# Tuning a minibinder against a Microcoleus HAD-IIIA hydrolase

This site on a HAD-IIIA family hydrolase from Microcoleus posed a mixed chemical problem. Its strands and loops placed greasy side chains beside glutamates and exposed backbone, so a binder had to cover nonpolar surface without stranding polar groups that would otherwise bond to water.

Target sequence: MTTKVLLVDLDGTIRETASGKTFINEPTDQKAIEGVQEAIEHLSDKFTIIGVTNQGGVAAGHKSLASAIEEQRITLELFPRISEIFFCPNGGESCYQVSRGNEPIEFSAPLSGDGTKISCRKPGYGMLLLASRPLAEPKDCIMIGDRQEDKDAAEAYKIQFFWASVLKNPEEWRNVK

Starting binder, 75 residues: QLRELLESLSDEEFLRFFRAFVAAYREARANGGRLKKYGPELERYRRFFNPADFQDAYLEFRLVWLERFPGEPLQ

Predicted structure:
Amino acid sequence: MTTKVLLVDLDGTIRETASGKTFINEPTDQKAIEGVQEAIEHLSDKFTIIGVTNQGGVAAGHKSLASAIEEQRITLELFPRISEIFFCPNGGESCYQVSRGNEPIEFSAPLSGDGTKISCRKPGYGMLLLASRPLAEPKDCIMIGDRQEDKDAAEAYKIQFFWASVLKNPEEWRNVK
Amino acid sequence: QLRELLESLSDEEFLRFFRAFVAAYREARANGGRLKKYGPELERYRRFFNPADFQDAYLEFRLVWLERFPGEPLQ
């Protein structure tokens, strides 16, 4: 049986601020987007689901790394069927993997076959690669996101991409495969 | 080689090795990629991983964890 992976963007795709502010800067200022929890539950029967998010607010000084880690842990509580979240807090040189069970693990940007770094920051596909390999080959991965950088990362990694709006329509997300 | 070893271990042996590996990985990241010393678990299986490739080795552990303990959080 072949493992399939859904790489999913967070902000504007599955979560939004609870306050109505544009950005989640306080870890608790988040809620699931209406209807998306049901979509994620359904998709988790078909896919291992892993979050992938740029968290440039850390480098910009809007939140600490510790705050970003806690923010992702709270998202994992909102979505019990998401197994892990990878986030990039910098210009793409590294990313962090967060699970419910352990301290975060830091990864350096992976190298391509010619030795060049593959940026972890979307639209680079470094996080997508680290999150999905060796669990699944690109042909067995999909990505869902709400921004052009999500689409560009998916295209660079050569995986199928869906816009986040599919998560709001049961007739659409029931047919994602 | 590492994946095959990990798949051959009992659950107890796998968990001991995984925990020791994660601790070593974190120490290596904090120390410029170098591990100061190996504990007994890492030394026992040393020939199956390269300290320069700890990141790739961790991803193999993760794969085996997810297959053996579906639904359990990574430690």

None of these binders was ever made or assayed, and all structures and effects on binding are predictions. Each trial mutated the baseline, the best design so far, and its mutations were carried forward only if the variant improved on it.

## Trial 1: Y25H/Y58V

My guess from the predictions is that Y25H/Y58V greatly weakened binding. Binder Tyr25, in helix 2, had rested on target Ile105 and hydrogen-bonded to the Glu106 backbone, while Tyr58, in helix 4, had covered target Ile105 and Phe107. The variant could not be placed reliably, perhaps because the smaller replacements left this nonpolar patch poorly covered.

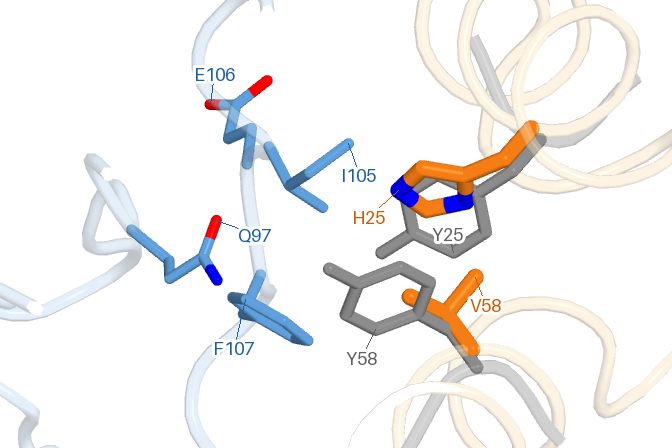
Y58V and Y25H overlaid on the baseline pose near target Gln97, Ile105, Glu106 and Phe107, with old side chains gray, new ones orange and target residues blue. These views use one predicted model apiece and draw its polar contacts as dashes; the text goes by what most predictions agree on, which may be fewer bonds.

## Trial 2: Q55N/Q75N

With Q55N/Q75N, predicted affinity fell sharply. Binder Gln55, in helix 4, had touched target Phe107 and hydrogen-bonded to the Ser108 backbone; the terminal Gln75 had bonded to target Asn102 through its own backbone. No dependable binding mode emerged. Asparagine keeps the amide but is one carbon shorter, so lost reach at position 55 was a plausible cause.

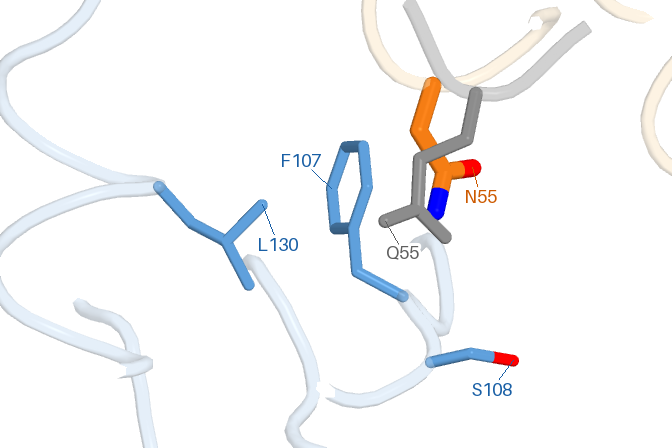
Q55N beside target Phe107, Ser108 and Leu130.

## Trial 3: R26I/L63Y/Q75I

What R26I/L63Y/Q75I did, basically, was cut predicted binding severely. In binder helix 2, Ile26 traded arginine's hydrogen bonds with target Asn102 and Glu103 for nonpolar contact with Glu103 and Ile105. In helix 4, Tyr63 met target Pro134 and Leu135 as leucine had. Ile75 lost the backbone bond and only grazed target Gly101 and Asn102, while binder Asp56 gained a salt bridge to target Arg133. These contacts singled out no culprit.

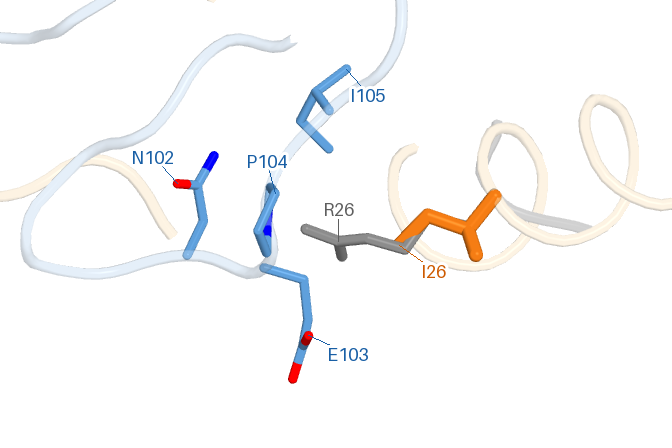
R26I beside target Asn102, Glu103, Pro104 and Ile105.

## Trial 4: R29I/L63A

The R29I/L63A variant's computed affinity decreased greatly. Binder Arg29, in helix 2, had lain against target Glu106, formed a salt bridge with it and hydrogen-bonded to Ser108. Isoleucine can make neither bond, and neither Ile29 nor the small Ala63 held any lasting contact. The binder shifted, and its Pro73 left target Arg100, suggesting that one or both original side chains had helped hold it in register.

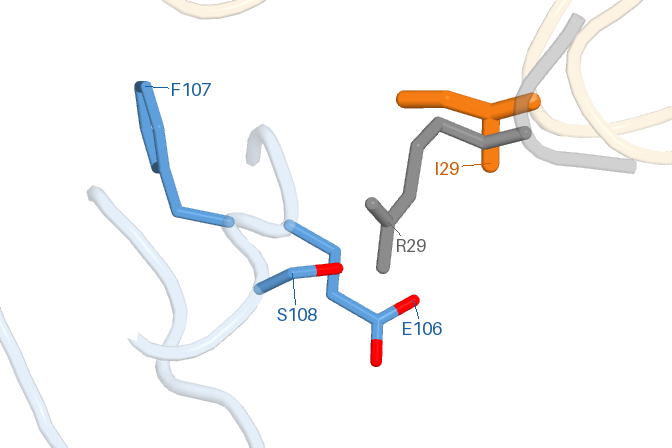
R29I near target Glu106, Phe107 and Ser108.

## Trial 5: N50S/W65Y/E67Q

I would guess from the predictions that N50S/W65Y/E67Q strengthened binding, and this variant became the baseline. Binder position 50 lay in a loop and positions 65 and 67 in helix 4, none with persistent target contact before or after. Direct contacts therefore could not explain the gain. A smaller aromatic ring or one less negative charge may have acted indirectly.

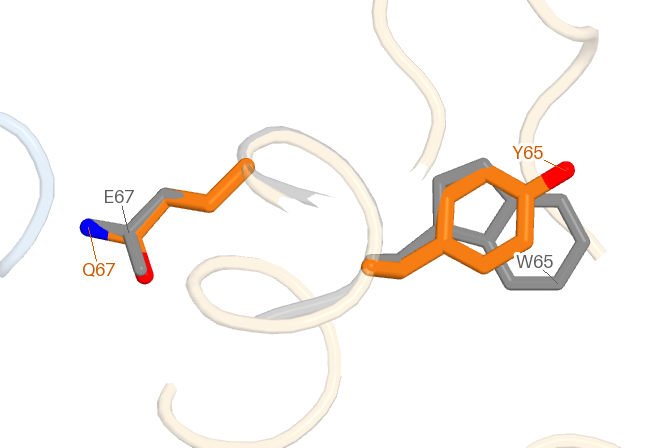
E67Q and W65Y, with no target residue near enough to draw.

## Trial 6: Y25H/R29E/Q75E

With Y25H/R29E/Q75E, modelled affinity dropped steeply. No clear placement remained to inspect, but Glu29 put a negative charge where the binder had paired with target Glu106, inviting repulsion. His25 again removed the tyrosine from target Ile105, and Glu75 added another acid at the tail, which had bonded to target Asn102.

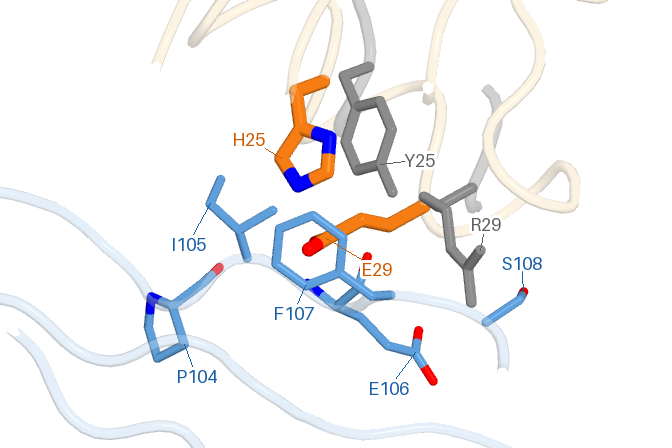
R29E and Y25H overlaid on the baseline pose near target Ile105, Glu106 and Ser108.

## Trial 7: R62E/L74F

In essence, R62E/L74F greatly reduced predicted binding. Binder Arg62, in helix 4, had lain across target Glu84, Phe86 and Leu135, with a salt bridge to Glu84 and a hydrogen bond to the Ala131 backbone. Glutamate would be expected to repel that acid, while Phe74 may have crowded the tail's contact with target Glu84 and Ser99. The variant's position on the target was uncertain.

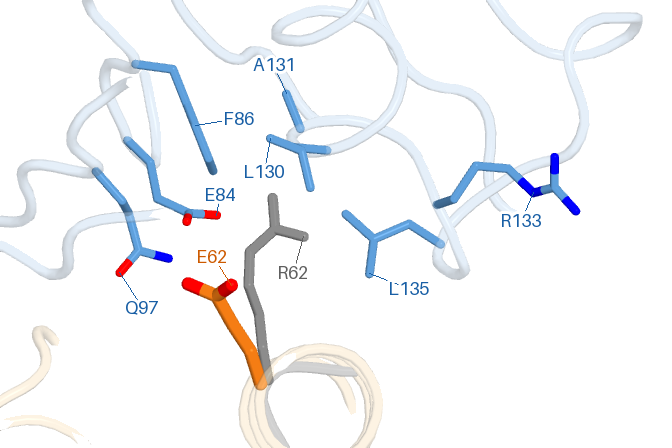
R62E overlaid on the baseline pose near target Glu84, Phe86, Ala131 and Leu135.

## Trial 8: L15K/R26H

The L15K/R26H variant's predicted affinity increased, making it the new baseline. Binder position 15, in helix 2, made no regular target contact as either residue. His26 gave up arginine's hydrogen bonds to the backbone of target Glu103 and Pro104 and settled against Ile105. Meanwhile, the binder's Leu74 backbone gained hydrogen bonds with target Asn102, and Gln75 lay against target Gly101. The compact ring may have let the tail seat better, although Lys15 could also have contributed.

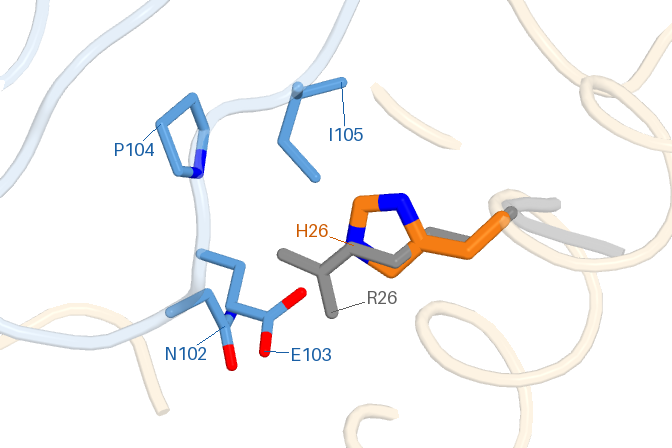
R26H beside target Asn102, Glu103, Pro104 and Ile105.

## Trial 9: H26R/L66R

My reading of the predictions is that H26R/L66R left binding about unchanged, so the baseline stayed. The binder's restored Arg26 touched target Glu103 and Ile105 and hydrogen-bonded to the Pro104 backbone. In helix 4, Arg66 kept leucine's contact with target Leu135 and added a hydrogen bond to Ser83 and a salt bridge to Glu84. Binder Leu74 lost touch with target Ser99. The extra bonds brought no net benefit, perhaps because exposed polar groups already bond well to water.

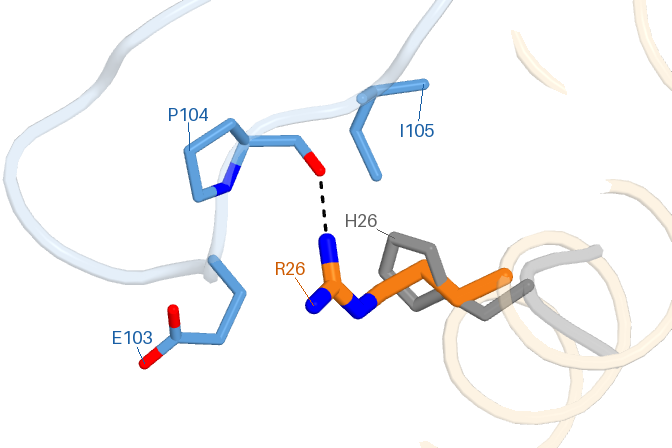
H26R beside target Glu103, Pro104 and Ile105.

## Trial 10: F21L/Y25L/H26R

With F21L/Y25L/H26R, computed affinity fell a long way. Binder position 21, in helix 2, remained off the interface, and Arg26 met target Glu103 and Ile105. Leu25, lacking tyrosine's ring and hydroxyl, lost hold of target Ile105 and Glu106. Nearby, binder Arg29 exchanged its salt bridge and its bond to target Ser108 for a bond to the Glu106 backbone. Binder Leu59 and Glu60 gained contact with target Leu130 and Pro134, respectively, but the disruption around position 25 apparently mattered more.

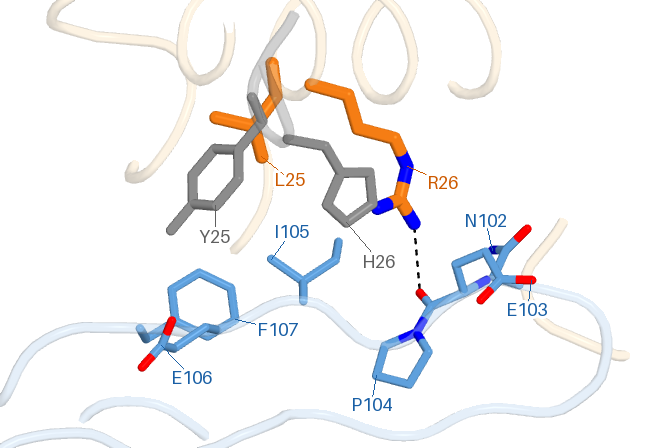
H26R and Y25L near target Glu103, Ile105 and Glu106.

## Trial 11: R29M/L63V/L66F

R29M/L63V/L66F, put simply, reduced predicted binding drastically and left no trustworthy model of the complex. The binder's Met29 offered length but no charge to pair with target Glu106. Val63 shortened one leucine facing target Leu135 and Phe66 enlarged the other, so both the salt bridge and the nonpolar fit may have suffered.

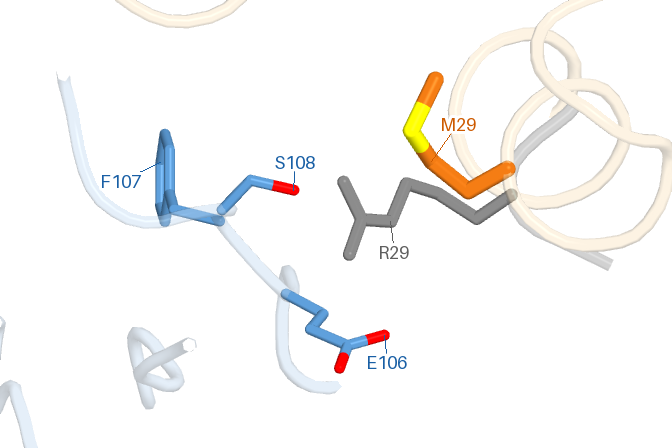
R29M overlaid on the baseline pose near target Glu106, Phe107 and Ser108.

## Trial 12: R62K/L63I/Q75E

The R62K/L63I/Q75E variant's expected affinity decreased sharply, and its binding mode was unresolved. The binder's Lys62 kept the charge but lacked arginine's broad guanidinium group, which had reached both target Glu84 and Ala131. Ile63 branched closer to the backbone than leucine, and Glu75 put an acid where glutamine had touched target Gly101. Matching charge or greasiness may not have sufficed without matching shape.

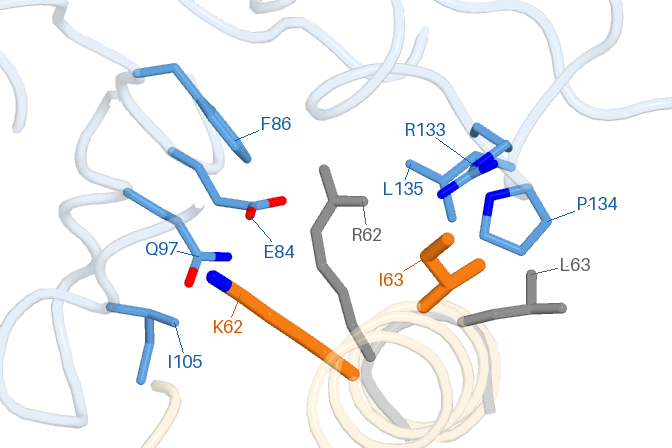
R62K and L63I overlaid on the baseline pose near target Glu84, Phe86, Pro134 and Leu135.

## Trial 13: Y25W/E60R/R62Y

My guess, going by the models, is that Y25W/E60R/R62Y weakened binding severely. No convincing arrangement was found. The binder's Trp25 was bulkier than tyrosine and lacked its hydroxyl, and Tyr62 could not form a salt bridge with target Glu84. Arg60 reversed the charge of a helix 4 residue that had only brushed target Pro134, making its role harder to judge.

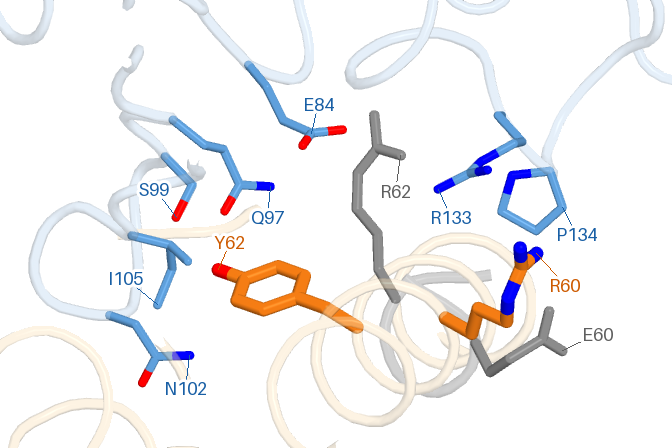
R62Y and E60R overlaid on the baseline pose near target Glu84, Arg133 and Pro134.

## Trial 14: V22T/H26R/L66M

With V22T/H26R/L66M, predicted affinity fell markedly. In binder helix 2, Thr22 rested on target Ile105, which valine had only skimmed, and Arg26 touched target Glu103 and Ile105. Met66 maintained contact with target Leu135, while binder Leu74 lost a backbone hydrogen bond to target Asn102. These modest changes did not readily explain so large a decline.

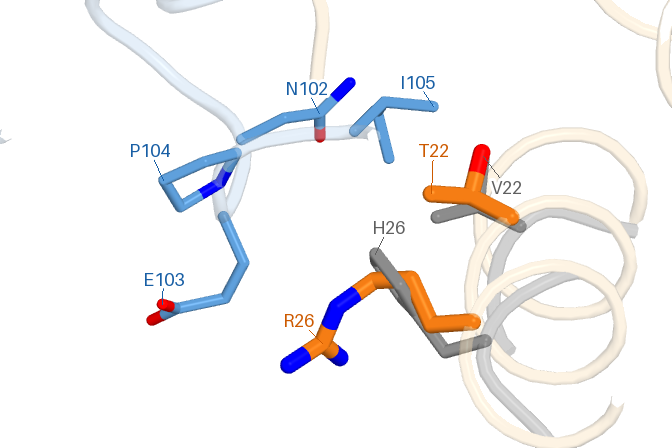
H26R and V22T near target Asn102, Glu103 and Ile105.

## Trial 15: R29A/L74S

What R29A/L74S did was greatly reduce modelled binding, leaving the binder without a well-defined position. Its Ala29 could not replace arginine's bonds to target Glu106 and Ser108. Ser74 could in principle keep the backbone bonds to target Asn102, but lacked the leucine side chain that had nestled against Glu84 and Ser99 and perhaps steadied the tail.

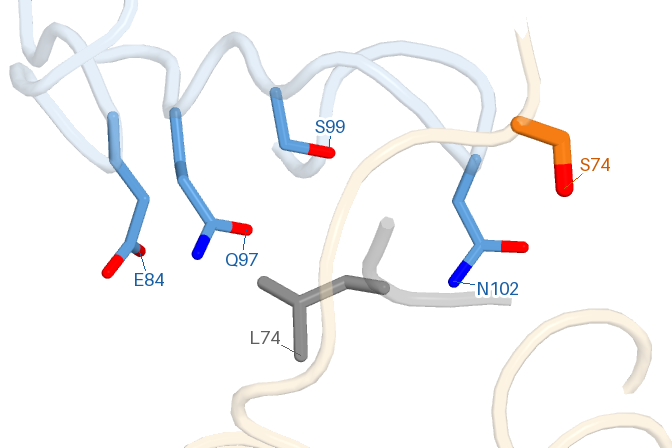
L74S overlaid on the baseline pose near target Glu84, Ser99 and Asn102.

## Trial 16: Q55I/R62L/L63Q

The Q55I/R62L/L63Q variant's predicted affinity decreased steeply, with no credible docked structure. Along binder helix 4, Ile55 removed the amide facing the target's Ser108 backbone, Leu62 removed the charge facing target Glu84, and Gln63 brought a polar group to target Pro134 and Leu135. Each plausibly mismatched its surroundings.

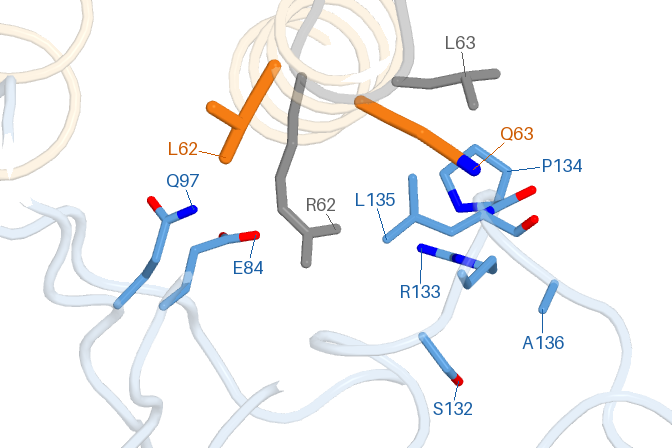
R62L and L63Q overlaid on the baseline pose near target Glu84, Pro134 and Leu135.

## What the target wants from a binder

The best design came from trial 8 and carried L15K/R26H/N50S/W65Y/E67Q. It had a confidently modelled interface and was predicted to bind better than the starting design.

Final sequence: QLRELLESLSDEEFKRFFRAFVAAYHEARANGGRLKKYGPELERYRRFFSPADFQDAYLEFRLVYLQRFPGEPLQ

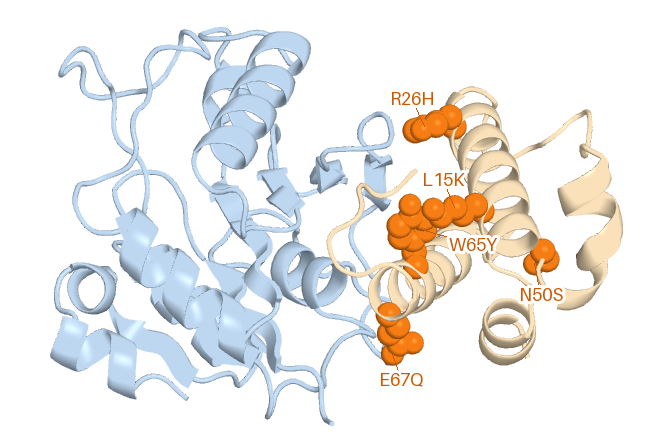
The final complex, with the target pale blue, the binder pale orange and side chains that differ from the start as orange spheres.

Because mutations always came in groups, the role of each position remains an inference. The predictions favored binder Tyr25 and Tyr58 over target Ile105, with Tyr58, Leu59 and Gln55 covering target Phe107 and Gln55 reaching the Ser108 backbone. They favored arginines at binder positions 29 and 62, paired with target Glu106 and Glu84 respectively, and leucine at 63 against target Pro134 and Leu135. In the binder's tail, they favored Leu74, its backbone bonded to target Asn102, followed by Gln75.

There was some latitude at binder positions 26 and 66, where histidine and leucine did about as well as a pair of arginines, and both predicted gains included mutations away from the interface. The predictions argued against placing acids opposite the target's glutamates, replacing the binder's Arg29 or Arg62, or reshaping its Tyr25 or Leu63, even with chemically similar side chains.